Student: What surface does the binder cover on this target, the phage XkdN-like protein from Desulfosporosinus?

Tutor: A largely hydrophobic face formed by several helices and an adjoining loop, with charged residues around its rim. Two binder helices lie across it. Every structure and binding effect we discuss is computed, and none is measured.

Student: The target sequence is: MLPVIYKLDQDRTLKLGFRGIARLEKVFGANVDKWNLKELSFEQIAEILAEALRREIPDITADKVMDLVDDYSDINTAIKKTFECINETFGKNEETAVEKSQTTPPEVVN

The starting minibinder, our first template, is: QQQQQQQQQQEIEELQKEIQETVRIGIELVDEAGNDDGARKEIIALLHLVLKLAIRIARLRAALN

The predicted pose of the binder on its target:
Amino acid sequence: MLPVIYKLDQDRTLKLGFRGIARLEKVFGANVDKWNLKELSFEQIAEILAEALRREIPDITADKVMDLVDDYSDINTAIKKTFECINETFGKNEETAVEKSQTTPPEVVN
Amino acid sequence: QQQQQQQQQQEIEELQKEIQETVRIGIELVDEAGNDDGARKEIIALLHLVLKLAIRIARLRAALN
């Protein structure tokens, strides 16, 4: 897995995992299929990036992300980094877990 | 269901391919026309599609354990 680096106030590592995606679903609403895509705002992009930055900046907020993007970057770069971050976790066939190959499979409840 | 698990894994792989392609198109469109209002709306639509695909993968992987 390649790190996604976003140059802001300093070089920041972006990582958006499955738990981050689950939190975004709660932020944007339970039914993602009904989101109004044409109304996606800079604040919504900032929410995504906040989840991606939380490992490095535990108290990050969407407001702080918007400040960082305004001060050190631009919206087009922020969008590209969001694409890259999601692709690295969900668009690759690489193993994202560090679990051993001999992980005992849990018994499937019938 | 070993057959059910194989079908879900195949669906995950198909979704991953769609994410790769959609991300490639989205980044390319940002680079070519990111300041154009019409292109910006299309770029945002592609980002939302990528999020939907990622959520589907997350749900499928949760079902597999």
């Amino acid at each position: 897995m390649l790190p996604v680096i976003y140059k802001l106030d300093q070089d920041r590592t972006l990582k958006l995992g499955f738990r981050g995606i689950a939190r975004l679903e709660k932020v944007f609403g339970a039914n993602v299929d009904k989101w109004n895509l044409k109304e996606l705002s800079f604040e919504q992009i900032a929410e995504i990036l906040a989840e991606a930055l939380r490992r490095e900046i535990p108290d990050i907020t969407a407001d702080k992300v918007m400040d960082l993007v305004d001060d050190y970057s631009d919206i087009n770069t922020a969008i590209k980094k969001t694409f890259e971050c999601i692709n690295e976790t969900f668009g690759k066939n690489e193993e994202t877990a560090v679990e051993k190959s001999q992980t005992t499979p849990p018994e499937v409840v019938n | 269901q070993q057959q059910q698990q194989q079908q879900q894994q195949q669906e995950i792989e198909e979704l991953q391919k769609e994410i790769q392609e959609t991300v490639r198109i989205g980044i390319e469109l940002v680079d070519e026309a990111g300041n154009d209002d019409g292109a910006r709306k299309e770029i945002i639509a592609l980002l939302h599609l990528v999020l939907k695909l990622a959520i589907r993968i997350a749900r499928l992987r949760a079902a597999l354990n």

Each round alters the template, the best binder so far. The first tries Gln20Arg/Lys41Arg/Ile44Arg. Binder Gln20 only grazes the target near Gly91, Lys41 has no steady partner, and Ile44 rests on target Leu40.

Tutor: Predicted affinity increases, and this becomes the template. Arg20 hydrogen-bonds to the target's Gly91 backbone, while Arg41 and Arg44 lie against its Glu39. Long polar side chains plausibly suit these edges, though no single change can take the credit.

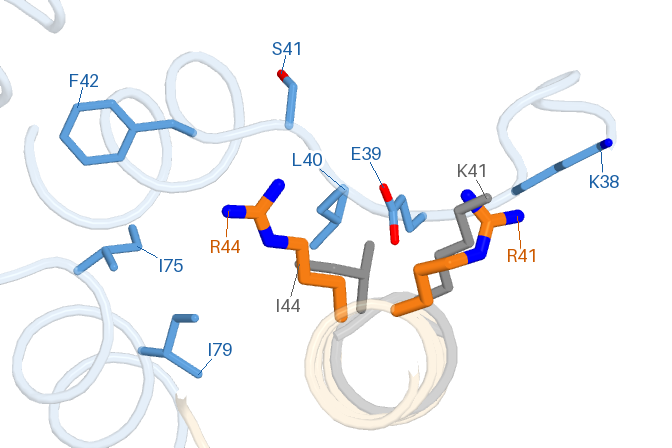
Ile44Arg and Lys41Arg near target Glu39 and Leu40, with old side chains gray, new ones orange and target residues blue. Only one of the repeated predictions is pictured each time, with dashes for its possible hydrogen bonds; the text follows the consensus of the predictions, so the two can differ.

Student: What about Gln9Arg/Arg61Lys? Gln9 has no lasting target contact, and Arg61 brushes target Thr89 and Asn93.

Tutor: Predicted binding is about the same, so the template stays. Arg9 finds no partner, and Lys61 settles on target Phe18. Both positions seem peripheral.

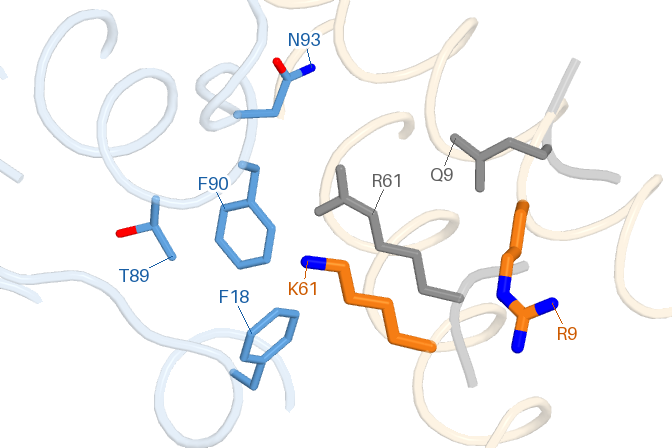
Arg61Lys and Gln9Arg, with target Phe18, Thr89 and Asn93.

Student: Next is His48Leu/Lys52Ile, in the second helix. His48 touches target Trp35 and Leu40, and Lys52 touches Val32.

Tutor: The pair leaves predicted affinity essentially level and is not kept. Leu48 meets target Leu37, Lys38 and Leu40, and Ile52 meets Trp35, apparently trading old contacts for comparable ones.

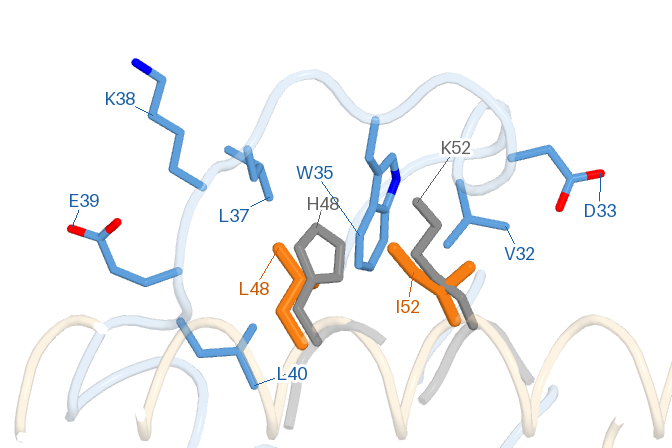
His48Leu and Lys52Ile beside target Val32, Trp35, Leu37 and Leu40.

Student: And Val23Thr/Arg41Lys? Val23 sits against target Phe83 and Asn87, and Arg41 against Glu39.

Tutor: No real shift is predicted. Threonine keeps valine's partners, probably because it has the same branched shape. Lys41 hardly reaches target Glu39, so that contact looks dispensable.

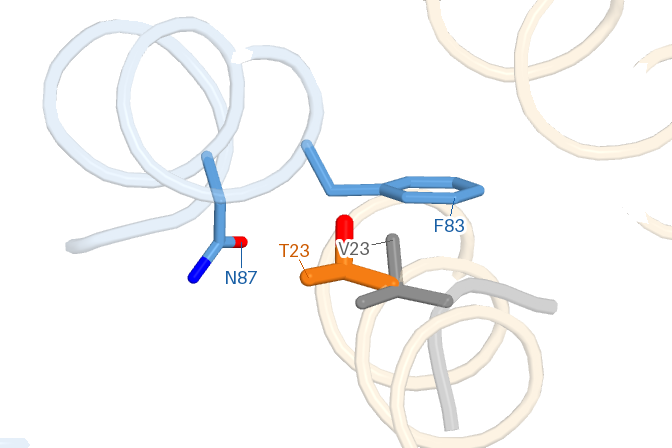
Val23Thr beside target Phe83 and Asn87.

Student: Glu13Asp/Ile27Glu alters the first helix. Glu13 has no steady contact, while Ile27 leans on target Lys80 and Phe83.

Tutor: This is predicted to diminish binding, so it is dropped. Asp13 remains unengaged, and Glu27 keeps Phe83 but loses Lys80. Placing a carboxylate against an aromatic ring, with no salt bridge in return, is the likely cost.

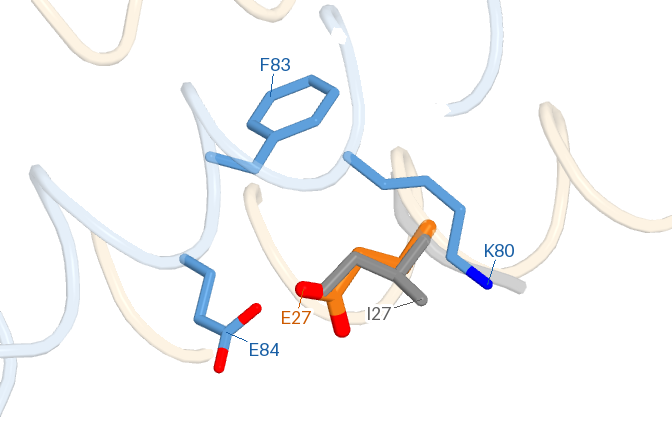
Ile27Glu with target Lys80, Phe83 and Glu84.

Student: How does Arg44Ile/Leu46Arg/Ala54Val fare? The old residues contact target Glu39, Phe83 and Phe90, respectively.

Tutor: The design is predicted to bind more weakly. Ile44 returns to target Leu40, Arg46 nearly loses Phe83, and Val54 reaches Ile21 as well as Phe90. Replacing leucine's nonpolar cover on Phe83 with a charge may hurt, as may extra bulk at 54.

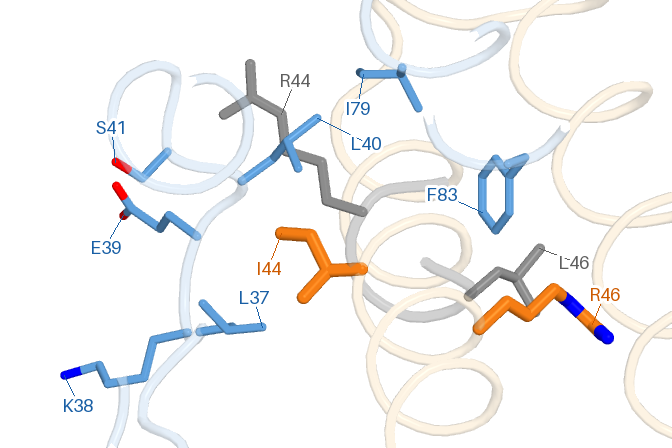
Arg44Ile and Leu46Arg with target Glu39, Leu40 and Phe83.

Student: Then Gly26Phe/Ile43Trp/Ile55Tyr. Gly26 skims target Phe83, Ile43 touches Ile79 and Phe83, and Ile55 lies on Ile21, Glu25 and Val32.

Tutor: Predicted affinity decreases sharply. Phe26 and Trp43 both reach target Ile79, and Tyr55 hydrogen-bonds to Glu25. Yet binder Ile27 loses target Phe83, and binder Val30 loses Asn76 and Lys80. The added rings probably displace existing packing.

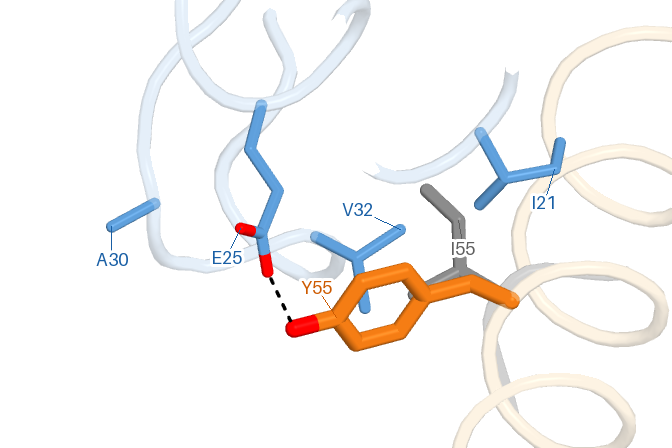
Ile55Tyr among target Ile21, Glu25 and Val32.

Student: What of Val23Leu/Ala54Val? Val23 contacts target Phe83 and Asn87, and Ala54 faces Phe90.

Tutor: It is predicted to bind far more weakly. Leu23 adds target Ile86 and Val54 adds Ile21, but binder Gln16 and Ile19 come away from target Gly91. Even modest extra volume here may lever the first helix off the surface.

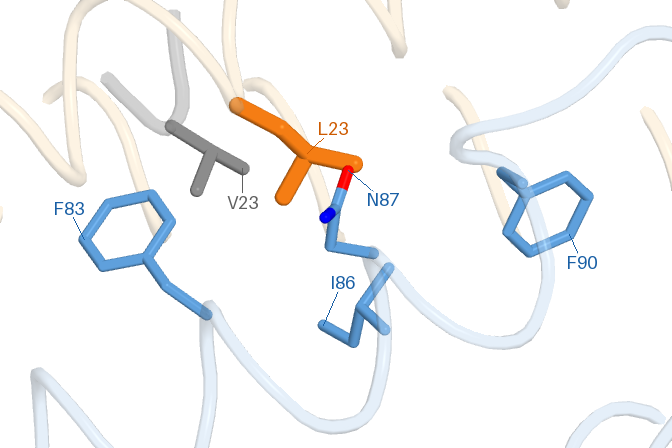
Val23Leu beside target Phe83, Ile86 and Asn87.

Student: Now Gln16Leu/Asn35His/Arg44Lys. Gln16 touches target Gly91, Asn35 in the binder's loop hydrogen-bonds to target Asn76, and Arg44 lies on Glu39.

Tutor: These changes are predicted to diminish binding. Leu16 moves to target Phe90, His35 scarcely meets Asn76, and binder Ile19 loses target Gly91. Lys44 actually broadens its contacts to target Leu40, Ile45 and Ile79, so the contacts offer no clear explanation.

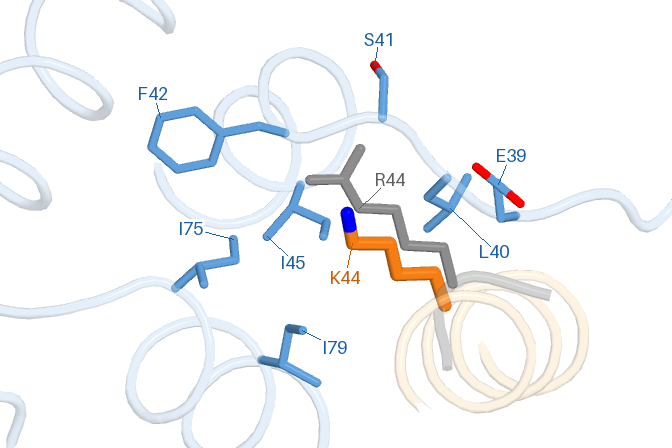
Arg44Lys with target Glu39, Leu40, Ile45 and Ile79.

Student: And Gly34Tyr/Leu51Tyr? Gly34, in the binder's loop, just grazes target Asn76, and Leu51 nestles against Phe28 and Trp35.

Tutor: Predicted affinity decreases. Tyr34's backbone hydrogen-bonds to target Asn76, while Tyr51 adds Ile21, Leu24 and a hydrogen bond to the Glu25 backbone. However, binder Lys52 and Ile55 both lose target Val32. The ring may crowd this pocket, or the loop may need glycine's flexibility.

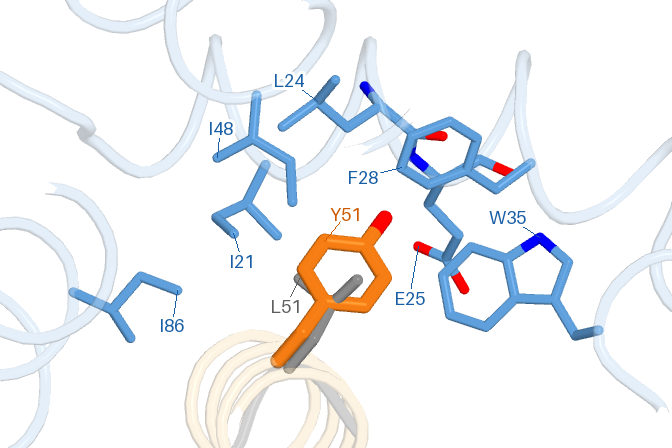
Leu51Tyr among target Ile21, Leu24, Glu25, Phe28 and Trp35.

Student: Next comes Gln16Ser/Arg44Gln/His48Tyr. Gln16 meets target Gly91, Arg44 meets Glu39, and His48 meets Trp35 and Leu40.

Tutor: Binding is predicted to hold steady, and we keep the template. Ser16 hydrogen-bonds to the target's Phe90 backbone, Gln44 bonds to that of Leu40, and Tyr48 lies along Lys38 through Leu40. The target's loop seems to accommodate varied partners.

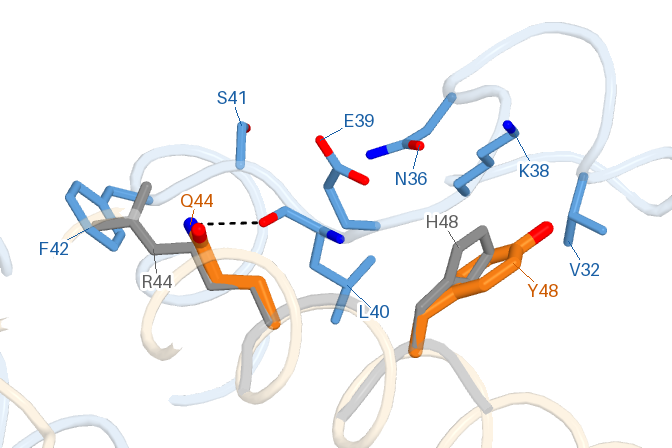
Arg44Gln and His48Tyr along target Lys38, Glu39 and Leu40.

Student: Arg44Glu/His48Asn/Arg61Gln includes a charge reversal. Arg44 lies on target Glu39, His48 on Trp35 and Leu40, and Arg61 faintly meets Thr89 and Asn93.

Tutor: Predicted affinity barely moves. Glu44 touches target Glu39 and Leu40, Asn48 hydrogen-bonds to the Leu37 backbone, and Gln61 rests on Phe18. Since an acid is tolerated beside Glu39, positive charge at 44 appears unnecessary.

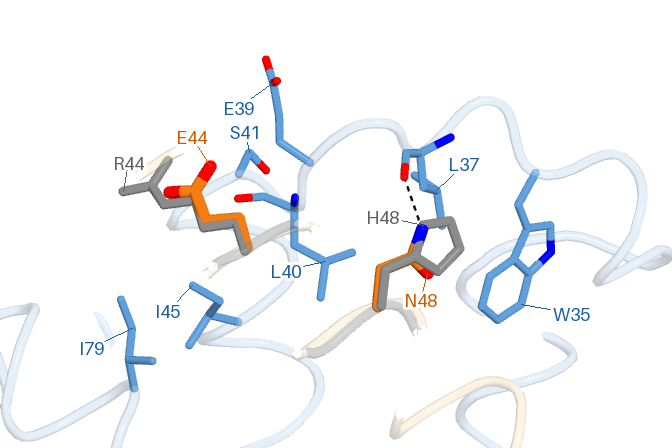
His48Asn and Arg44Glu near target Trp35, Leu37, Glu39 and Leu40.

Student: What happens with Ile27Met/Arg40Tyr/Leu47Phe? Ile27 contacts target Lys80 and Phe83, Arg40 brushes Glu39 and Ile75, and Leu47 sits among Leu40, Ile45, Thr82 and Phe83.

Tutor: The set is predicted to diminish binding greatly. Met27 loses target Lys80, Tyr40 touches Ile79 and hydrogen-bonds to Asn76, and Phe47 exchanges Leu40 for Ile79. A rigid ring may fit poorly in leucine's place, though the other changes could share the blame.

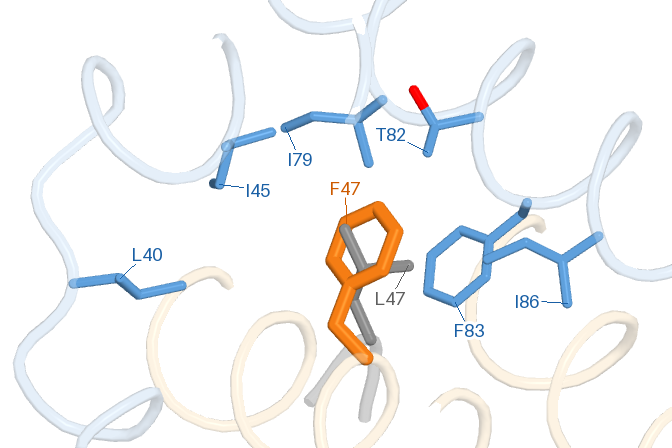
Leu47Phe among target Leu40, Ile45, Ile79, Thr82 and Phe83.

Student: And Val30Ala/Arg59Phe? Val30 touches target Asn76 and Lys80, and Arg59 forms a salt bridge with Glu25.

Tutor: This design is predicted to bind more weakly. Ala30 retains only Lys80, and Phe59 finds no stable partner. Reduced packing and the missing salt bridge are both plausible causes, at opposite ends of the interface.

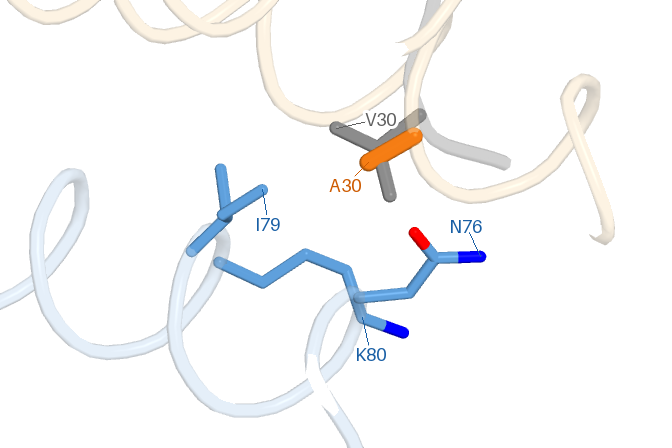
Val30Ala near target Asn76, Ile79 and Lys80.

Student: Then Arg44Phe/Leu47Ala/Lys52Asn. Arg44 contacts target Glu39, Leu47 contacts Leu40, Ile45, Thr82 and Phe83, and Lys52 contacts Val32.

Tutor: Predicted affinity is roughly unchanged, so the template stands. Ala47 keeps only target Phe83, but Phe44 spreads over Leu40, Phe42, Ile45 and Ile79, perhaps making up for the shortened leucine. Asn52 still touches Val32.

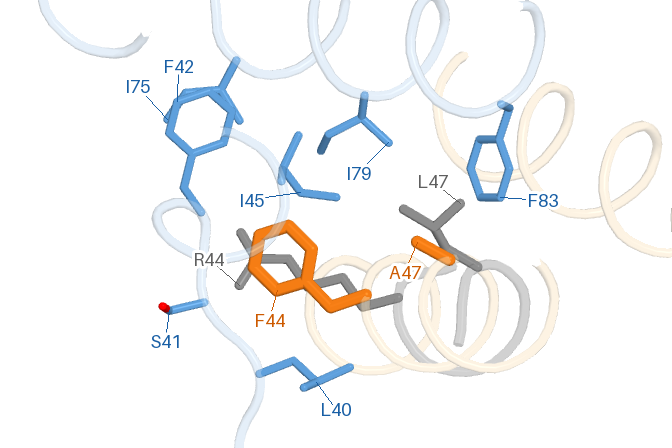
Arg44Phe and Leu47Ala with target Leu40, Phe42, Ile45, Ile79 and Phe83.

Student: How about Arg40Met/His48Leu? Arg40 is only loosely against target Glu39 and Ile75, and His48 touches Trp35 and Leu40.

Tutor: The pair is predicted to boost binding and becomes the new template. Met40 lies on target Ile79, and Leu48 covers Trp35 and Leu37 through Leu40, although binder Asn35 loses its hydrogen bond to target Asn76. Better nonpolar coverage is the likely gain. Leu48 brought no predicted benefit alongside Ile52, so Met40 or the combination may matter.

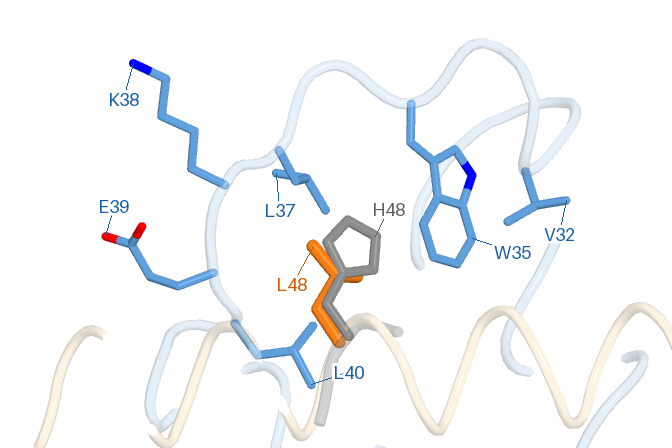
His48Leu against target Trp35, Leu37, Lys38, Glu39 and Leu40.

Student: On that template, what does Glu42Arg/Lys52Ile do? Glu42 has no steady partner, and Lys52 lies on target Val32 and Trp35.

Tutor: It makes little predicted difference and is not adopted. Arg42 stays unengaged, and Ile52 only skims Val32, suggesting that position 52 contributes little.

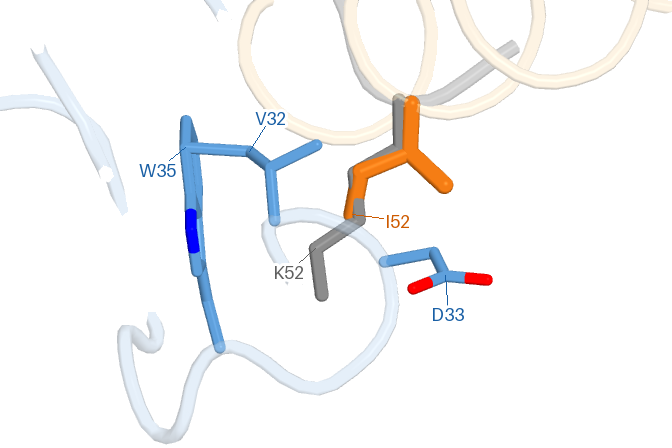
Lys52Ile near target Val32, Asp33 and Trp35.

Student: And Ile27Tyr/Leu47Phe/Ala58Val? Ile27 rests on target Lys80 and Phe83, Leu47 on Leu40, Ile45, Thr82 and Phe83, and Ala58 on Phe18.

Tutor: Predicted affinity decreases steeply. Tyr27 leaves target Phe83 for Glu84, Phe47 reaches Ile48 and Ile86, and Val58 adds Ile21 and Phe90. Meanwhile binder Met40 loses target Ile79. Overfilling again seems likely, though these changes cannot be separated.

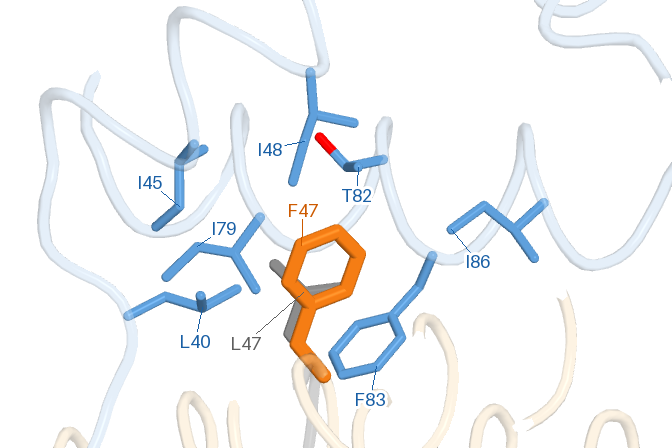
Leu47Phe among target Leu40, Ile48, Thr82, Phe83 and Ile86.

Student: Which design is best overall?

Tutor: The one carrying Gln20Arg/Arg40Met/Lys41Arg/Ile44Arg/His48Leu, which has a confidently modelled interface and is predicted to bind more tightly than the start: QQQQQQQQQQEIEELQKEIRETVRIGIELVDEAGNDDGAMREIRALLLLVLKLAIRIARLRAALN

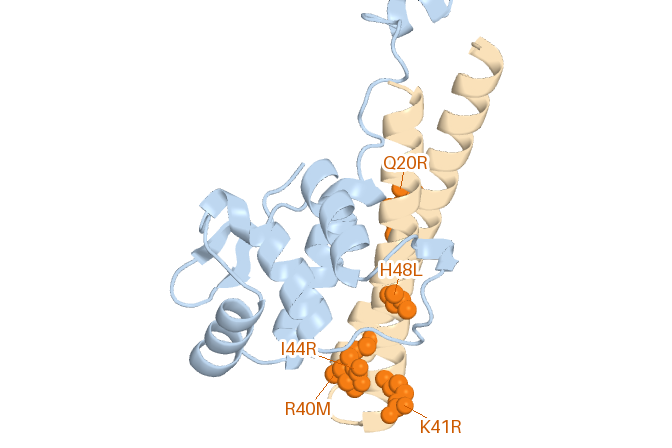
The whole final complex, with the target pale blue, the binder pale orange and side chains that differ from the start as orange spheres.

Student: So what does this target want from a binder?

Tutor: The predictions favor a snug, mostly aliphatic core. Binder Val23, Ile27, Ile43, Leu46, Leu47 and Val50 surround target Phe83. Binder Ile19, Ala54 and Ile57 cover target Phe90, Ala58 meets Phe18, and Leu51 and Ile55 meet Trp35. Methionine at 40 and leucine at 48 are favored together, extending that cover to target Ile79 and the loop.

At the rim, the favored design has binder Arg20 bonding to the target's Gly91 backbone, Asp31 paired with target Lys80, and Arg59 with target Glu25 and Asp33. Binder positions 44, 48, 52 and 61 accept varied chemistry.

The predictions argue against charges at 27 or 46, against trimming Val30 while giving up Arg59, and most strongly against enlarging several core residues at once. These lessons come from combined changes, but the pattern recurs: bulkier core side chains gain contacts while their neighbors lose them, and predicted affinity decreases.